Mutating a nanobody against an Agrobacterium thioredoxin family protein

Target, a thioredoxin family protein from Agrobacterium: MEGRRFAAWQSRFAIVDIAAEWCPFCKVIDDKILADPVIKKFLQKIALIKVDVTAMDASNLALLQHLKADGPPTVFVIDTATGHEVYGTRSVGNFDVPHLAGRLRALAA

Starting nanobody, numbered sequentially along its chain: QVQLQESGGGLVQAGGSLRLSCAVSGIIFSIYVMYWYRQAPGKQRELVAIILEDGTTKYADSAKGRFTISRDNTKNTVYLQMDNLKPEDTAVYYCNAASDAAAYWGQGTQVTVSS

Predicted structure:
């Protein structure tokens, strides 16, 4: 996954955030949801990988197909040891802090 | 009640043209980003074209030069003009509207391009 080139590979989990400049809800994710104190606390221990698909080129469309995503906004968690999506963590379209926090809390189970 | 209703699909020979429409009701149309997606049998839905609130357009590489998205805010309608159609354009075409608060999908219209 292209976004895993950051040094965040050392954390157990990473949040994959599929976003684009033309995606209206993506600004809400960046400015409100990921900025929320509850979510920021999780981000101290969970890496954030932003996948920017603003350019609608063949490479980005292929990446979306590989990630099984229609497009932004899409957020899910991967287990960094396996590279696989953690079941039950995918949020597609509009969501809020309680929904994302619930997904992240479930990782400790 | 929000409704997105696609129309204009059908059967067309390769090299031909179709114009899809998506009529929208129940929202303030002018503040929504409008999208066309398509889904071929056995394949994942893929983004084709985008038109922003201000009329700025963006296209997937597969659509550039052949497809044109446009919107008419007085008719609450988004269009996809499809020219030089190819068999690989065969798919159900979906209209999608999104704002920072909400997103809605249409039910789709079938486009079939024969050789």

All structures here were computed, and each mutation's effect was inferred from a model's rating of the interface rather than measured.

1. The first mutant combined V33G, K58V, Y59K and S99Y, and predicted binding was greatly reduced relative to the starting nanobody, which remained the template. Nanobody V33 had rested against target P24, and K58 against target W22, while Y59 and S99 only grazed the target. The mutant could not be placed reliably. Shortening two packing side chains may have removed useful surface, but no single mutation could be blamed.

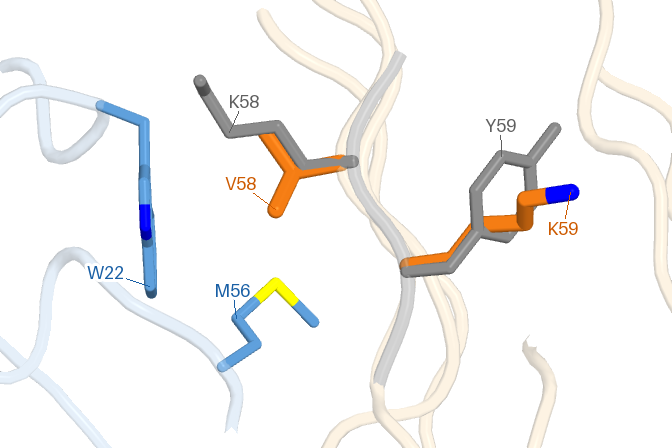
K58V and Y59K overlaid on the template's pose near target W22 and M56, with old side chains in gray, new ones in orange and target residues in blue. Each close-up shows one of several predicted models, with close polar atoms joined by dashes; the discussion ignores those that don't recur across predictions.

2. Y35H, K58V, Y59K and S99R together scored far below the template. The nanobody's Y35 and K58 had both leaned on target W22, and their replacements offered that large aromatic ring less nonpolar surface. This was only a possible cause, since the model found no dependable binding arrangement.

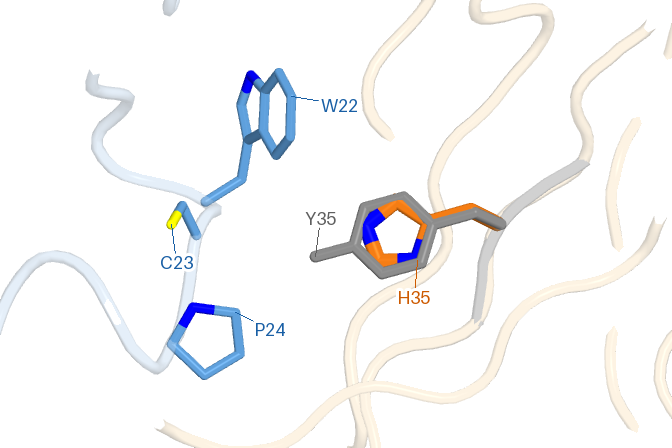
Y35H overlaid on the template's pose near target W22, C23 and P24.

3. I28T, in CDR1, was predicted to boost binding and became the template. Neither isoleucine nor the smaller, more polar threonine touched the target consistently, so the contacts did not explain the gain.

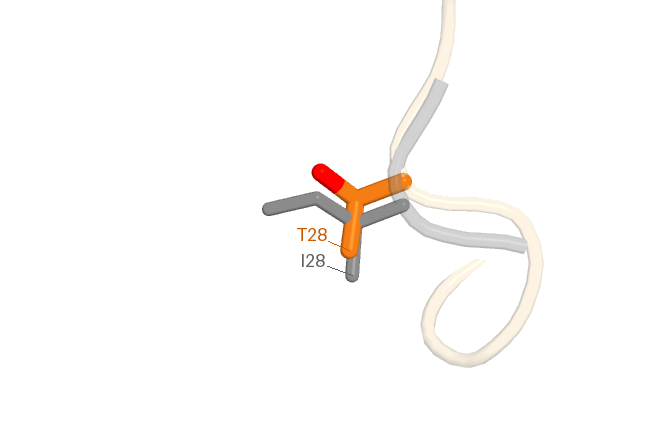
I28T, with no target residue close enough to be drawn.

4. With A102P in CDR3, predicted binding was sharply reduced. The alanine had only brushed target N94, yet the proline mutant had no reliable placement. Proline restricts the backbone and lacks an amide hydrogen, so it may have disturbed the loop in which neighboring A101 hydrogen-bonded to target N94.

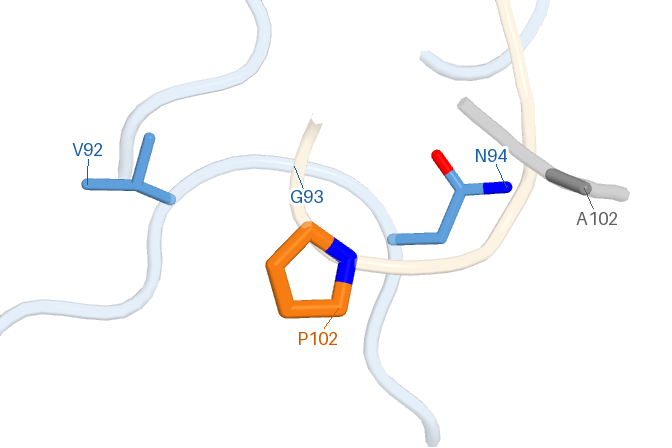
A102P overlaid on the template's pose near target V92, G93 and N94.

5. A mutant carrying Y35F, K58Y, Y59F and A98L was expected to be a much weaker binder. In the template, Y35 and K58 lay against target W22, while Y59 and A98 just reached target M56 and P24, respectively. Every replacement added hydrophobic character, but that did not secure a well-defined complex, and the individual effects could not be separated.

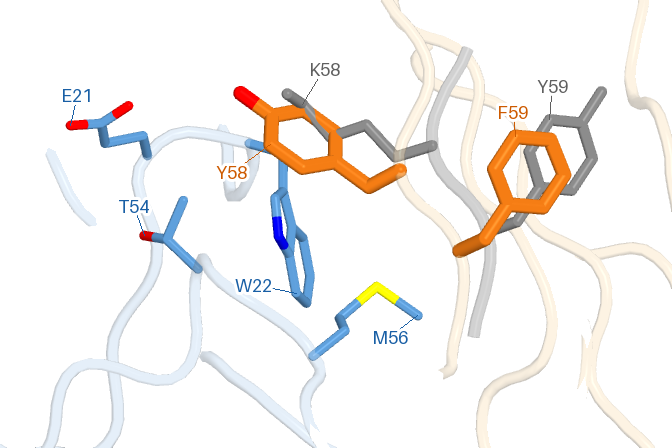
K58Y and Y59F near target E21, W22, T54 and M56.

6. The combination of I50V, L52V, Y59I and A98F was predicted to diminish binding greatly. Nanobody V50 kept the contacts with target W22 and M56, and I59 still only skimmed M56, but position 52 traded target W22 for P24. The bulky F98 met target P73, where alanine had grazed P24. The nanobody shifted, bringing its K58 onto target M56 and its D100 onto target F25. These new contacts apparently did not make up for the altered fit.

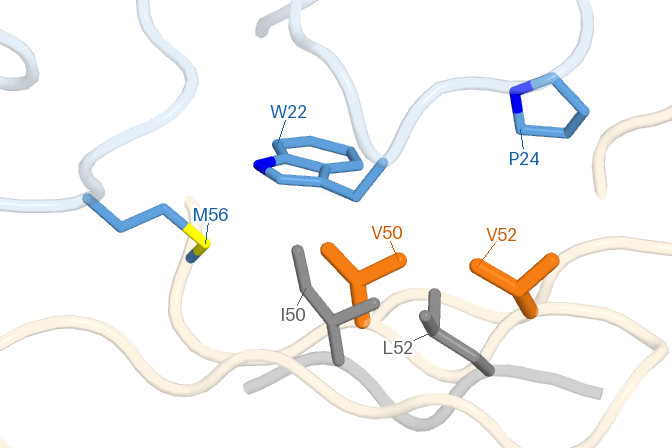
I50V and L52V near target W22, P24 and M56.

7. I50E alone scored far below the template. The isoleucine, in CDR2, had nestled against target W22 and M56, and with glutamate the nanobody's position became uncertain. Burying a carboxylate against these nonpolar side chains would strip away its water without supplying a countercharge, a likely reason for the loss.

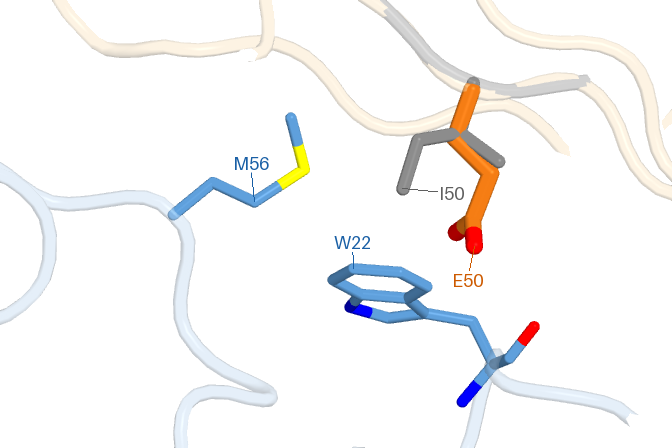
I50E overlaid on the template's pose near target W22 and M56.

8. Y35M left predicted binding essentially unchanged and was not kept. Methionine made only marginal contact with target W22, where tyrosine had packed, but nanobody A98 now settled against target P24. One contact may have offset the other, and an aromatic ring at position 35 appeared dispensable.

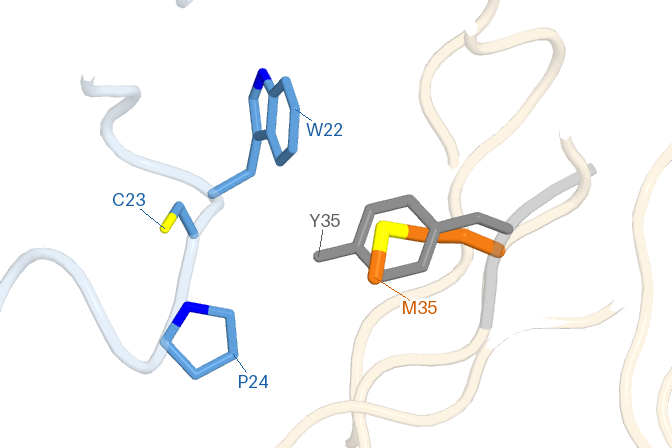
Y35M near target W22, C23 and P24.

9. S99A was predicted to diminish binding severely. This CDR3 serine had only light contact with target P24, F25 and N94, yet removing its hydroxyl left no convincing complex. The hydroxyl may have helped hold the loop's shape, though the target contacts could not establish this. The result also offered a possible explanation for mutants 1 and 2, both of which had replaced S99.

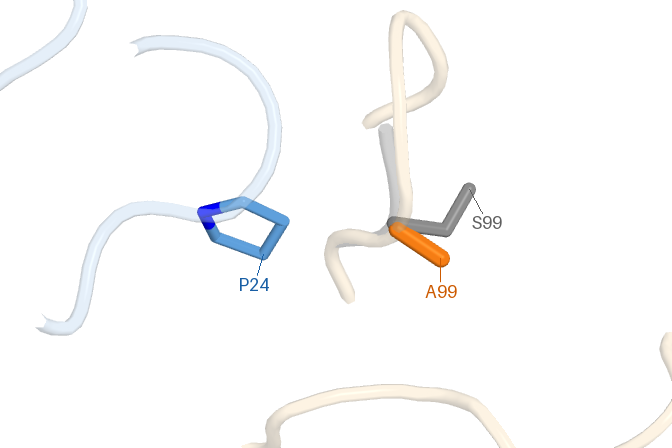
S99A overlaid on the template's pose near target P24.

10. For I50V, L52M, Y59F and S99R together, predicted binding was again greatly reduced. Nanobody I50 and L52 had both pressed on target W22, with I50 also covering target M56, and the mutant could not be positioned with any certainty. Losing S99 might have been enough, so little could be concluded about the three CDR2 mutations.

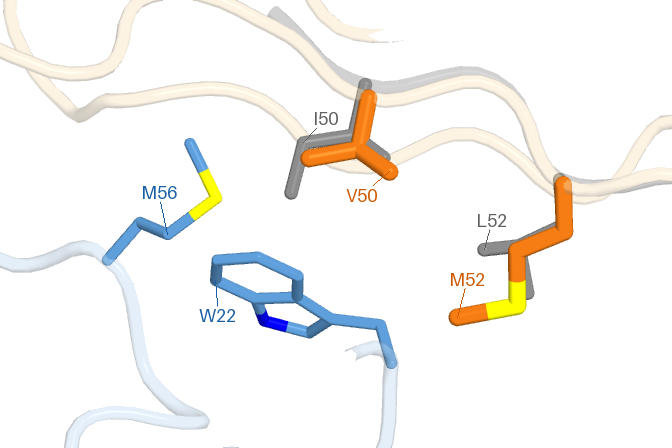
I50V and L52M near target W22 and M56.

11. D100E was expected to make a stronger binder and joined I28T in the template. In the preceding template, the aspartate had only skirted target P24, F25, V28 and N94, whereas glutamate packed against P24 and V28. Its extra methylene probably let this CDR3 residue reach the nonpolar face of that target helix while keeping the same charge.

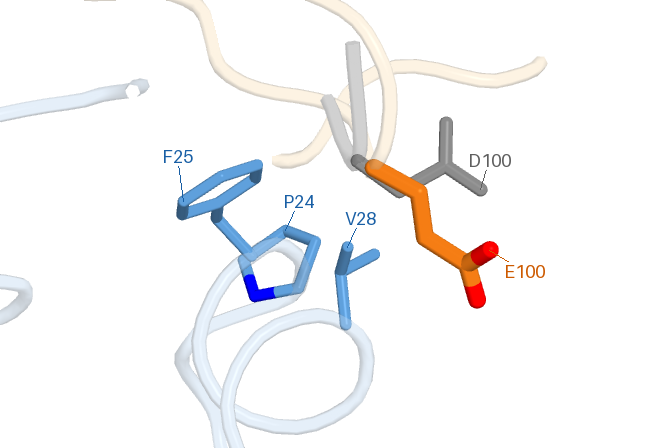
D100E near target P24, F25 and V28.

12. Predicted binding was improved by I50L, which was also carried forward. Leucine lay against target W22 and M56, just as isoleucine had. The two are equal in size and similarly hydrophobic, but leucine branches farther from the backbone, so the gain probably came from a better match in shape.

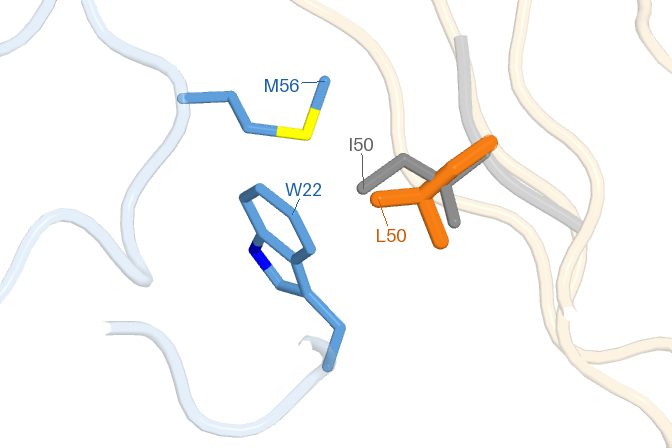
I50L near target W22 and M56.

13. The A102V mutant scored far below the template. Alanine had grazed target N94, but valine grazed target R105 in a displaced complex. In the nanobody framework, Q44 lost its packing on target K68 and its hydrogen bond to the backbone of target A69, and R45 no longer lay against target D70. Together with A102P, this suggested that position 102 tolerated little extra bulk or backbone restriction.

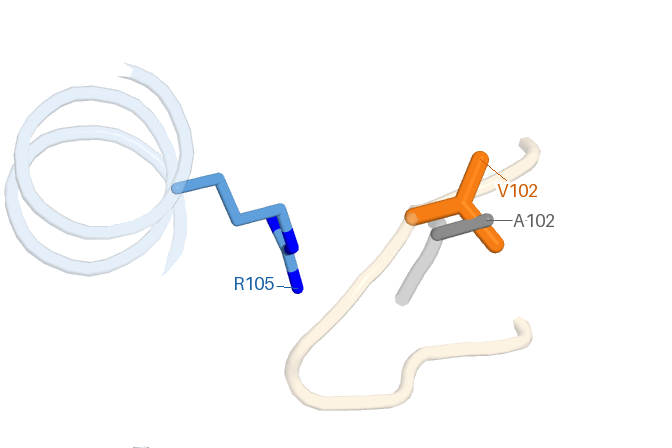
A102V near target R105, with the template overlaid on the mutant's pose.

14. Y35N, L50I, L52M and A101Q were jointly predicted to diminish binding. In this template, Y35 both packed on target W22 and hydrogen-bonded to its backbone, while asparagine made no lasting contact. Nanobody I50 and M52 retained their positions' packing partners, and Q101 kept the backbone hydrogen bond to target N94. The lost contact at position 35 and the reversal of I50L were both plausible contributors.

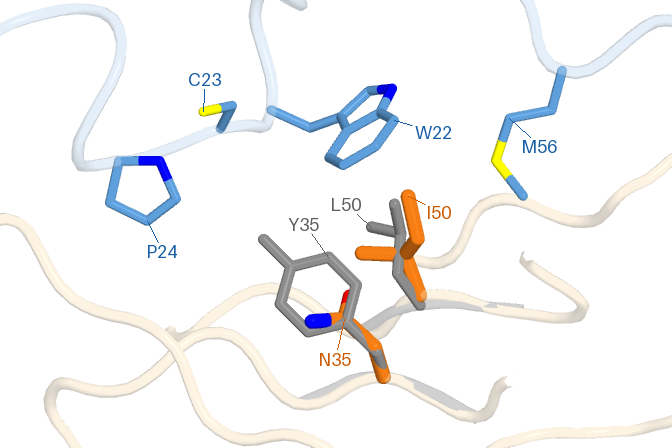
L50I and Y35N near target W22, C23, P24 and M56.

15. V33S, L50I, S99K and A103R gave what was expected to be a far weaker binder. Nanobody S33 and K99 had no consistent target contact, though I50 stayed on target W22 and M56. R103 reached target D70 and hydrogen-bonded to the backbone of target P72. As the nanobody moved, its Y37, R45 and L47 gained contacts with target D70, Q65 and L61, respectively, but its Y35 left target W22 and its Q44 left target K68. Whatever the arginine offered, it did not rescue a mutant that had lost both S99 and the valine against target P24.

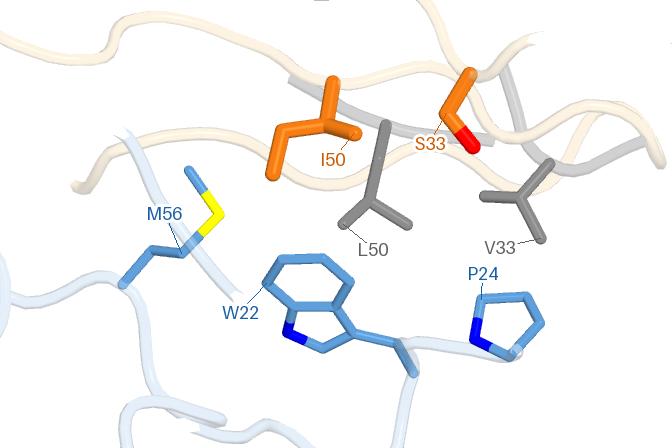
L50I and V33S near target W22, P24 and M56.

16. With I31T, predicted binding was about the same, and the template stayed as it was. Neither residue at this CDR1 position engaged the target steadily. The exchange that had helped at position 28 therefore did not amount to a general rule for the loop.

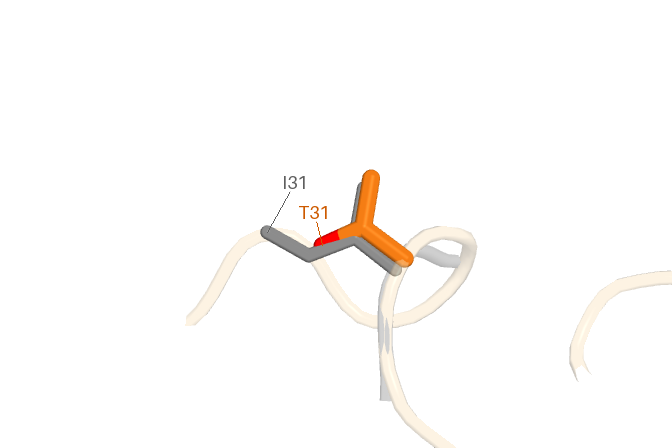
I31T, with no target residue close enough to be drawn.

17. The mutant with Y35F, K58R, A98Q and A103Y scored above the template and replaced it. Nanobody F35 still packed on target W22, despite losing the hydroxyl and its hydrogen bond, and R58 extended across target M56 as well as W22. Q98 settled onto target P24, which alanine had only brushed. Y103 covered target P73, V92 and G93, where alanine had merely grazed N94. Framework Q44 gave up its hydrogen bond to the backbone of target A69, but packed on that residue and gained hydrogen bonds to target Q65 and D70. Broader coverage probably helped, though no mutation could be credited alone.

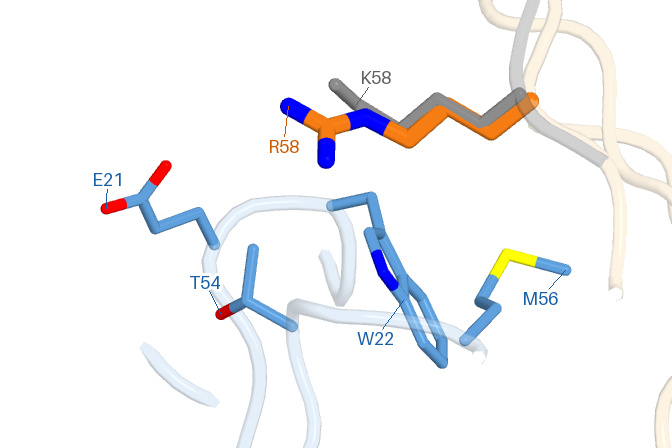
K58R near target E21, W22, T54 and M56.

Mutant 17 was the best design overall, with predicted binding far above that of the starting nanobody. It carried I28T, Y35F, I50L, K58R, A98Q, D100E and A103Y.

Final nanobody: QVQLQESGGGLVQAGGSLRLSCAVSGITFSIYVMFWYRQAPGKQRELVALILEDGTTRYADSAKGRFTISRDNTKNTVYLQMDNLKPEDTAVYYCNAQSEAAYYWGQGTQVTVSS

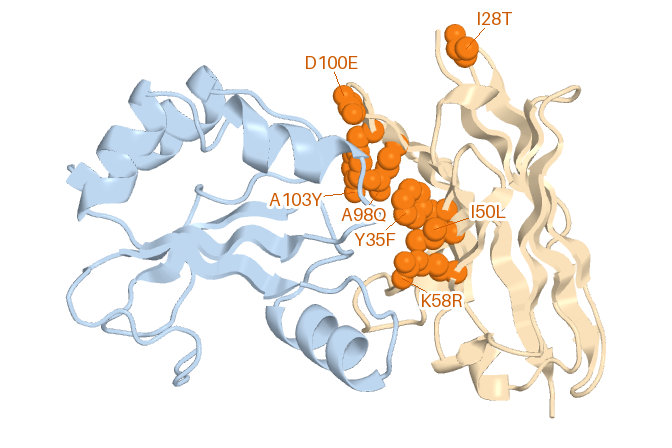
The final complex, with the target in pale blue, the nanobody in pale orange and the side chains that differ from the start as orange spheres.

The predictions favored close, largely nonpolar packing around target W22 and M56, supplied by nanobody F35, L47, L50 and the long side chain of R58. At position 50, leucine was preferred to isoleucine, and glutamate was strongly disfavored. Position 35 accepted tyrosine, methionine or, alongside other mutations, phenylalanine. Target P24 was covered by nanobody V33, Q98 and E100, with the reach of glutamate preferred over aspartate. An aromatic residue at position 103 lay across target P73, V92 and G93, although its benefit was never isolated.

Polar contacts completed the modelled interface. Nanobody R45 formed a salt bridge with target D70, which was also flanked by framework Y37, Q44 and W105. The backbone of nanobody D61 hydrogen-bonded to that of target M56, and the backbones of E100 and A101 bonded to target N94. The framework residues were never varied, so their ideal side chains remained unknown.

The predictions also favored keeping T28, S99 and A102 in the nanobody, despite their slight or absent target contact. Every mutant that replaced S99 or A102 scored far below its template. So did every mutant that changed V33 or Y59, though always alongside other mutations. Above all, the predictions argued against trading the established fit for new contacts, since each mutant that visibly shifted the nanobody was expected to bind much more weakly.